Researcher: The target is a transcription regulator PadR N-terminal domain-containing protein from Bacillota.

Target sequence: MPKKQLDTLTEPMYYTLIALMTPKCGIEITEFVRDLTQGRVRLVPGTLYAILSKFESEALIDEVMLEGRKRIYQITEKGKVMLMEEHQRLETMLKEGEIGLKMQKGDSL

Starting nanobody: QLQLVESGGGLVQAGGSMRLSCAASRNIDKYSVGWHRQAPGKQRELVAKIFPDGPRYADSVKGRFTISRDNTKNTVYLQMNSLKVEDTAVYYCAADDSSRREYYWGQGTQVTVSS

Predicted complex (target, then binder):
Amino acid sequence: MPKKQLDTLTEPMYYTLIALMTPKCGIEITEFVRDLTQGRVRLVPGTLYAILSKFESEALIDEVMLEGRKRIYQITEKGKVMLMEEHQRLETMLKEGEIGLKMQKGDSL
Amino acid sequence: QLQLVESGGGLVQAGGSMRLSCAASRNIDKYSVGWHRQAPGKQRELVAKIFPDGPRYADSVKGRFTISRDNTKNTVYLQMNSLKVEDTAVYYCAADDSSRREYYWGQGTQVTVSS
Repeated sequence: MPKKQLDTLTEPMYYTLIALMTPKCGIEITEFVRDLTQGRVRLVPGTLYAILSKFESEALIDEVMLEGRKRIYQITEKGKVMLMEEHQRLETMLKEGEIGLKMQKGDSL
Repeated sequence: QLQLVESGGGLVQAGGSMRLSCAASRNIDKYSVGWHRQAPGKQRELVAKIFPDGPRYADSVKGRFTISRDNTKNTVYLQMNSLKVEDTAVYYCAADDSSRREYYWGQGTQVTVSS
């Protein structure tokens, strides 16, 4: 049996994959995610490199060049497909969740 | 630091087989170790790499190449079957640990596939 493939993305995985829509090294990924989420999502180095390793093993990203001591990563076409599918999944969950929240709190959520 | 030494390269006829070895100077249990190759005038490309959750192969070698690891010998192997002229390249072993600063390369071994 092949290794189990990713079905969905954790929040850090989602934002890491988004960051890699353009080529970035590790510190640039961390900074991009921090800035995009206004500090809500913070990628510590160990978590980031575990995510990068998993994404490489799943062919969702590639290392595209080596600039001096920096390693540069970028999303693959397979990674873009997964990202778009995850975005659609989250949009669906948001819509369904709004129905449920209105059942308890009226229209505020 | 970690040293990697490739061996097993040479000349082989198309359709033949060859096994490359990458001997590490110390324990490699915590590294993702793999093989890259570079043909003349081309960019370096990943061939195969062992990750914690299993191996990944380049599409061009799937079904023909197998990567394996023997941790008791600190050695990673690349078994190459059904070799094609297009597989001619310098093959480099590389080791990538979970730290953001350790990425080690061997000096490479030449593989030449003749028709």

Modeller: All structures and binding effects here are computed predictions, not experimental findings.

Researcher: Numbering sequentially along each chain, what does G54D in the nanobody's CDR2 do?

Modeller: Predicted binding is far weaker. G54 has no steady target contact, yet with aspartate the model cannot place the binder reliably. Contacts do not explain this; the loop may need glycine's backbone freedom.

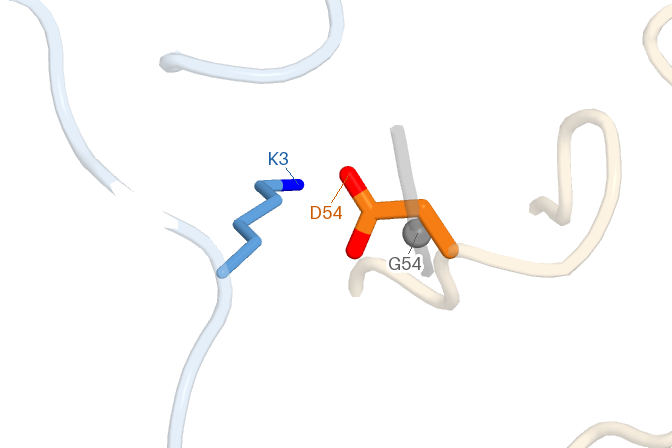
G54D on the earlier pose near target K3, with the old side chain gray, the new one orange and target residues blue. Throughout, dashed lines are the polar contacts of just the one model drawn; only those that persist from model to model count as bonds in the text.

Researcher: What about Y103W, in CDR3?

Modeller: It ranks far worse. Y103 hydrogen-bonds to target E63 and rests against target R71, while tryptophan gives no dependable binding arrangement. Its larger ring and missing hydroxyl may both suit this spot poorly.

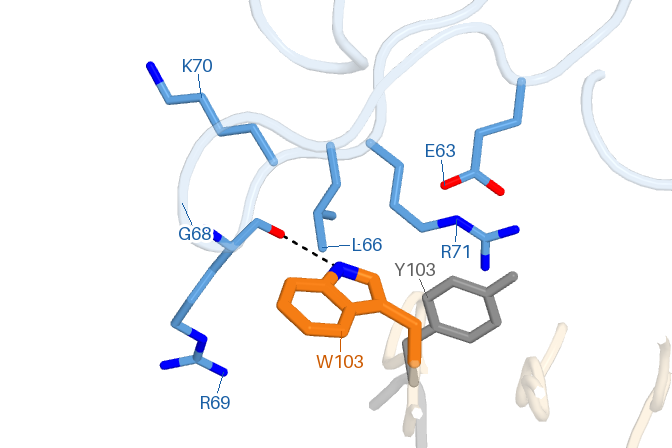
Y103W with target E63, L66 and R71 among the surrounding residues.

Researcher: And D96Q with R100V, both in CDR3?

Modeller: Computed binding goes down sharply. D96 forms a salt bridge with target R71, despite lying near the like-charged target E56, and R100 lies against target Y49. This candidate has no reliable placement. Neutral glutamine cannot keep the salt bridge, but either substitution could be responsible.

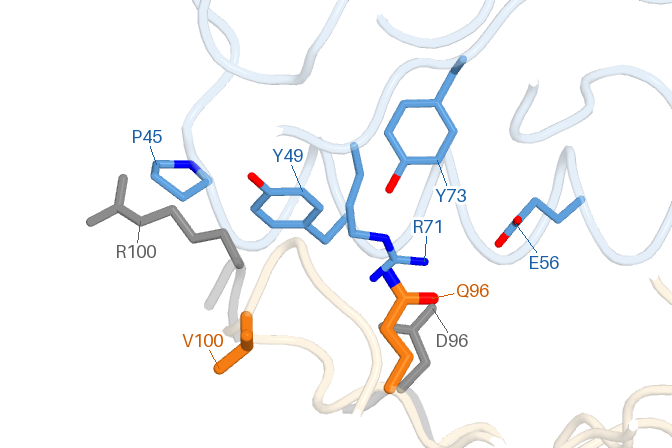
D96Q and R100V on the earlier pose, near target Y49, E56 and R71.

Researcher: How does F51S in CDR2 fare together with Y103E?

Modeller: That candidate is far less likely to bind, by the model, and its position is unresolved. It removes the F51 ring from target E56 and S57, and the Y103 ring from target R71. Lost packing and a new acid near target E63 are both plausible causes.

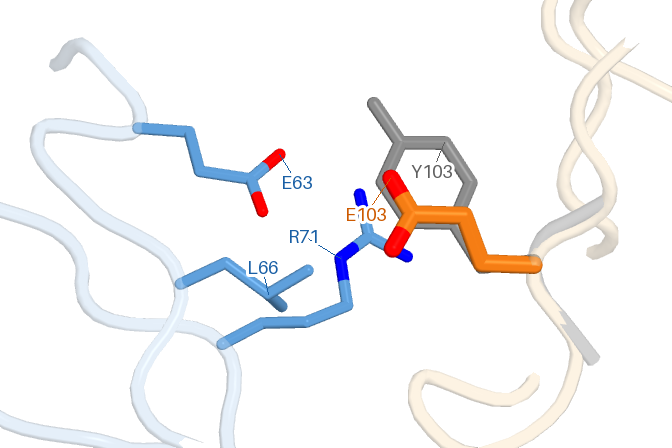
Y103E on the earlier pose, beside target E63, L66 and R71.

Researcher: What happens with F51L and R100K?

Modeller: The pair ranks better and replaces the starting design as the baseline. L51 keeps the packing against target E56 but not S57, while K100 gives up the contact with target Y49 and finds no steady partner.

The binder also shifts. Framework Q43 and L46 now meet target M65 and E63 respectively, and R44 makes a backbone-to-backbone hydrogen bond with target L66. Binder D53 loses its salt bridge to target K54 and hydrogen bond to target S57, but escapes the like charge of target E58. The new framework contacts may outweigh the losses.

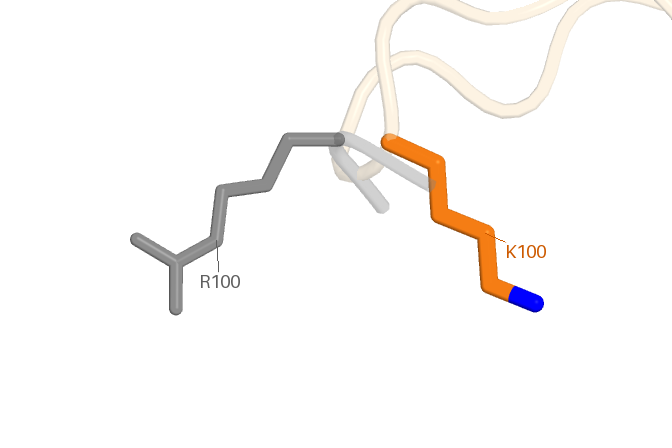
R100K with the old binder laid onto the new pose, and no target residue near enough to draw.

Researcher: What about R101Y with Y103K, in CDR3?

Modeller: Together they are predicted to be very damaging. R101 lies against target Y49 and its backbone hydrogen-bonds to target R71, while Y103 engages target E63 and R71. No trustworthy complex emerges after the change. Target R71 might repel the lysine, though the two effects cannot be separated.

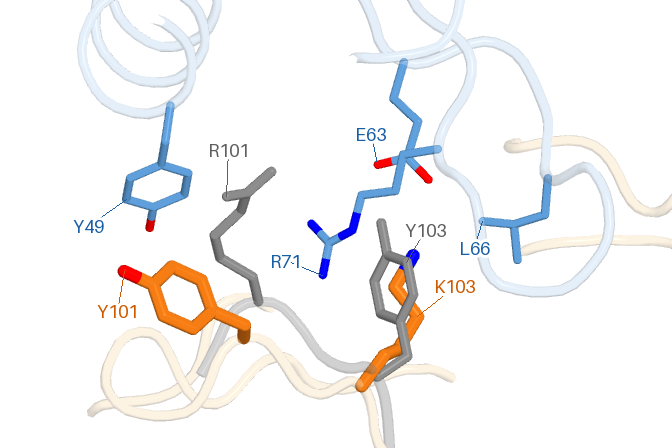
R101Y and Y103K on the earlier pose, with target Y49, E63, L66 and R71.

Researcher: And L51F, restoring phenylalanine?

Modeller: Predicted binding is much weaker. Leucine's contact with target E56 gives way to an uncertain placement. Since K100 stays, this isolates position 51: in this background leucine is preferred, perhaps because a rigid ring fits the shifted binder poorly.

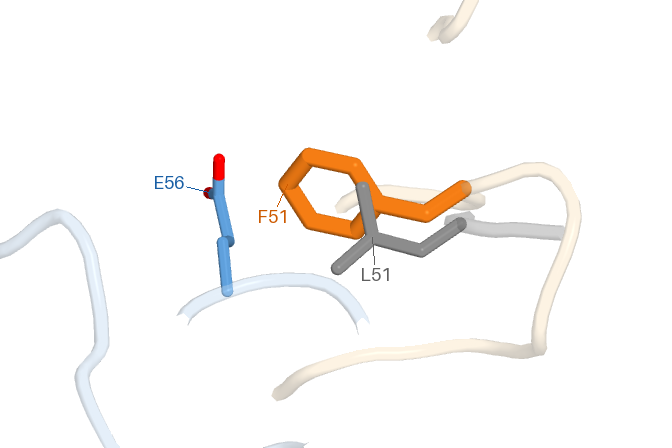
L51F on the earlier pose, beside target E56.

Researcher: What do S99A and R101G do in CDR3?

Modeller: They rank far worse, with no settled binding geometry. S99 has no lasting target contact, whereas R101 touches target Y49 and R71. Glycine removes the packing side chain and may loosen the loop, making it the likelier cause, though not an isolated one.

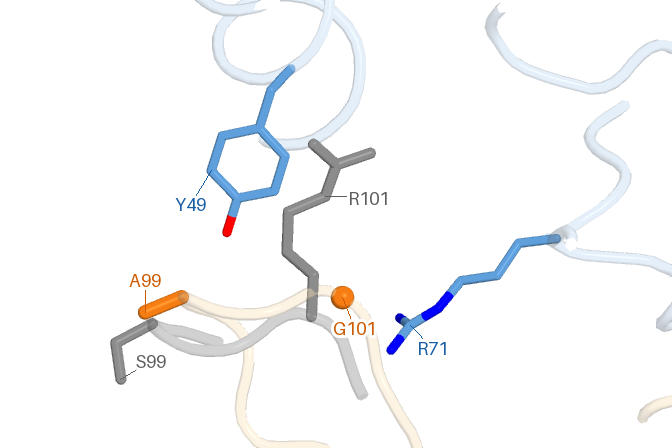
S99A and R101G on the earlier pose, with target Y49 and R71.

Researcher: Suppose D53K in CDR2 accompanies R101Y?

Modeller: Computed binding drops steeply. D53 only grazes target S57, while R101 contacts target Y49 and R71, and the new residues cannot be placed with confidence. Both candidates containing R101Y fare badly, which casts suspicion on tyrosine, but each carries another substitution.

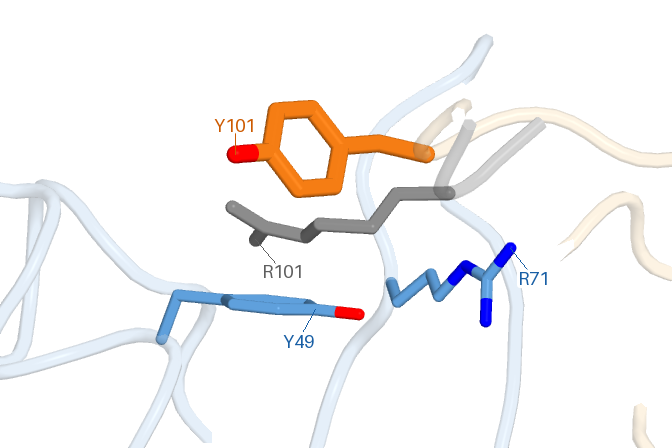
R101Y on the earlier pose, near target Y49 and R71.

Researcher: How about L51I with D96L?

Modeller: By the model, this candidate is much less likely to bind, and its contacts are uncertain. Leucine at 96 cannot form the salt bridge with target R71, and isoleucine's earlier branching may disturb the packing of position 51 against target E56. Either could account for the fall.

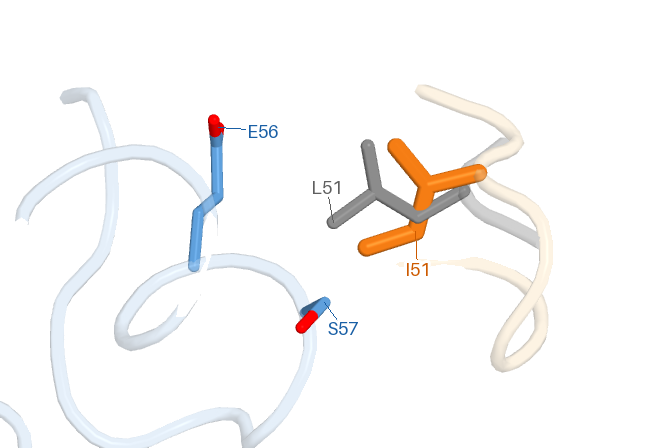
L51I on the earlier pose, beside target E56 and S57.

Researcher: What does R101Q do alone?

Modeller: It ranks worse. Glutamine still rests against target Y49, but the backbone hydrogen bond to target R71 disappears, as does one between binder L46 and target V64. Arginine's length or charge may help seat the wider interface.

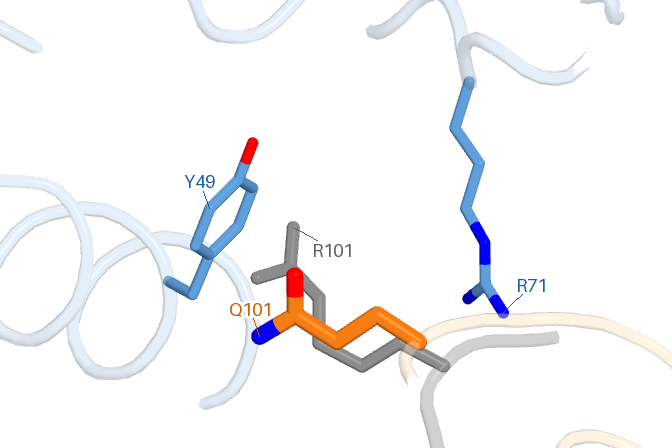
R101Q with target Y49 and R71.

Researcher: And Y103E alone?

Modeller: It is predicted to be highly damaging. Tyrosine hydrogen-bonds to target E63 and packs against both it and target R71; glutamate yields no convincing complex. Any attraction to target R71 seems unable to offset losing the ring and putting two acids together.

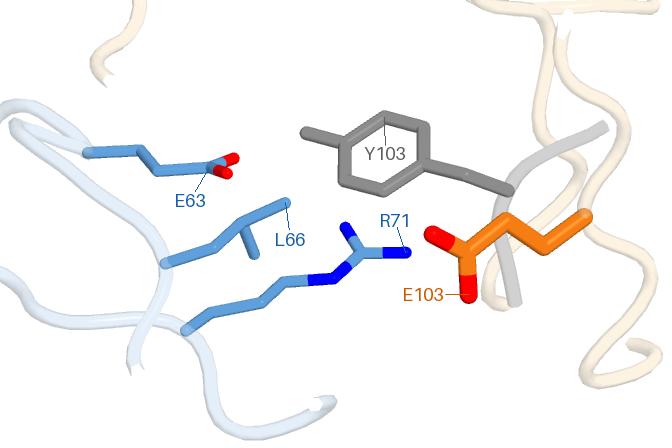
Y103E on the earlier pose, with target E63, L66 and R71.

Researcher: What is the effect of L51R?

Modeller: Predicted binding is far weaker. Leucine lies against target E56, and although arginine could in principle pair with that acid, its placement is unreliable. The site seems to favor compact nonpolar packing over a long charged side chain.

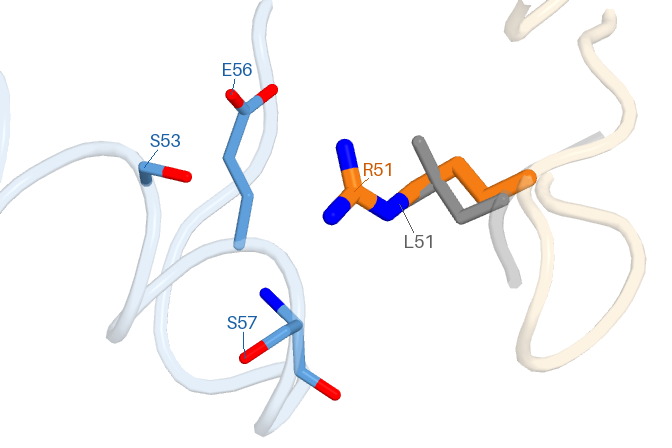
L51R with target S53, E56 and S57.

Researcher: How does D53G fare?

Modeller: Computed binding goes up greatly, and this becomes the baseline. Glycine, like aspartate, only brushes target S57, so the differences lie elsewhere. Framework H36 gains a hydrogen bond to target E63, and P52 settles against target S57. Meanwhile Q43 leaves target M65, and R56 loses its hydrogen bond to the backbone of target E56. Glycine may let CDR2 turn more comfortably, and shedding a negative charge may suit this acidic surface.

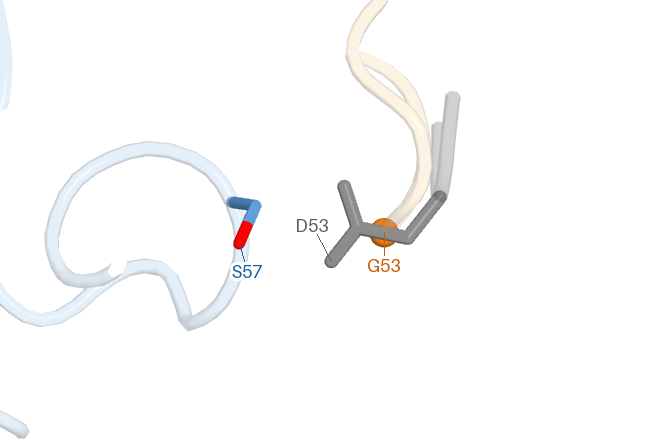
D53G beside target S57.

Researcher: What about G53L with Y103N?

Modeller: That candidate ranks far worse and has no dependable orientation. Leucine may crowd the turn where glycine skims target S57, and asparagine is probably too short to reproduce tyrosine's contacts with target E63 and R71. Their separate effects are unknown.

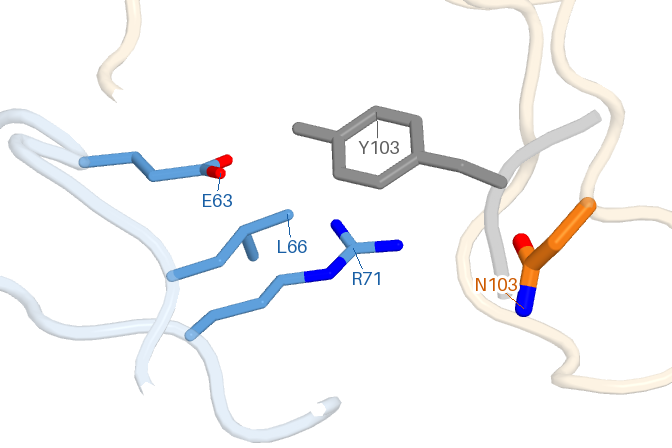
Y103N on the earlier pose, near target E63, L66 and R71.

Researcher: And S32P in CDR1 with S98R in CDR3?

Modeller: Predicted binding is stronger, and both join the baseline. Neither serine has a steady target contact, nor does P32. R98, however, packs against target Y49 and S53, forms a salt bridge with target E56 and hydrogen-bonds to target S57. Binder K49 also gains packing against target E56. Arginine's reach and charge plausibly explain the gain, but proline could contribute by shaping the binder.

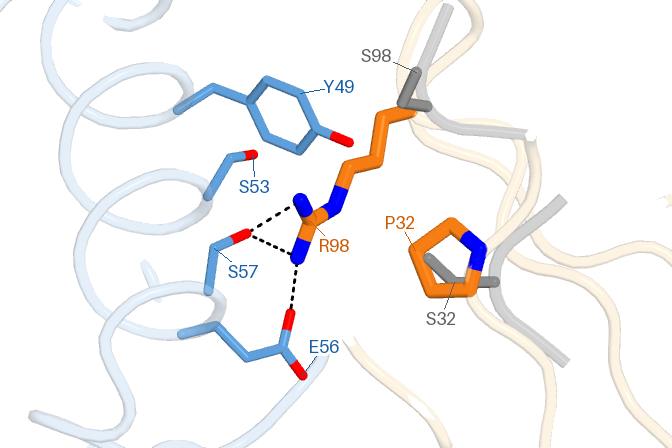
S32P and S98R with target Y49, S53, E56 and S57.

Researcher: Which design ranks best overall?

Modeller: The one carrying S32P, F51L, D53G, S98R and R100K. It ranks far better than the start, and its interface is predicted with confidence.

Final sequence: QLQLVESGGGLVQAGGSMRLSCAASRNIDKYPVGWHRQAPGKQRELVAKILPGGPRYADSVKGRFTISRDNTKNTVYLQMNSLKVEDTAVYYCAADDRSKREYYWGQGTQVTVSS

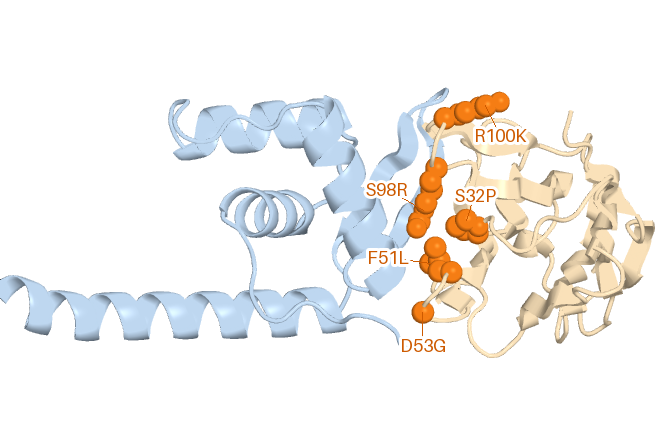
The whole final complex, with the target pale blue, the binder pale orange and side chains that differ from the start as orange spheres.

Researcher: What does this target want from a binder?

Modeller: The predictions favor well-placed positive charges facing its acids: binder K49 pairs with target E56 and E63, R56 with target D62, and R98 with target E56. Binder D96 supplies the opposite charge for target R71.

They also favor tyrosine at 103, whose ring and hydroxyl engage target E63 and R71, leucine at 51 against target E56, and arginine at 101 beside target Y49. Glycines at 53 and 54 appear to suit the CDR2 turn, where P52 meets target S57. The framework carries part of the interface too: R44 and L46 form backbone hydrogen bonds with the target strand at L66 and V64, H36 bonds to target E63, and W105 rests against target L66.

The predictions argue against tryptophan or glutamate at 103, aspartate at 54, glutamine at 101, and arginine or, alongside K100, phenylalanine at 51. Replacing D96 also looks risky, though that evidence comes only from paired substitutions. A complementary charge appears to help only where the side chain also fits.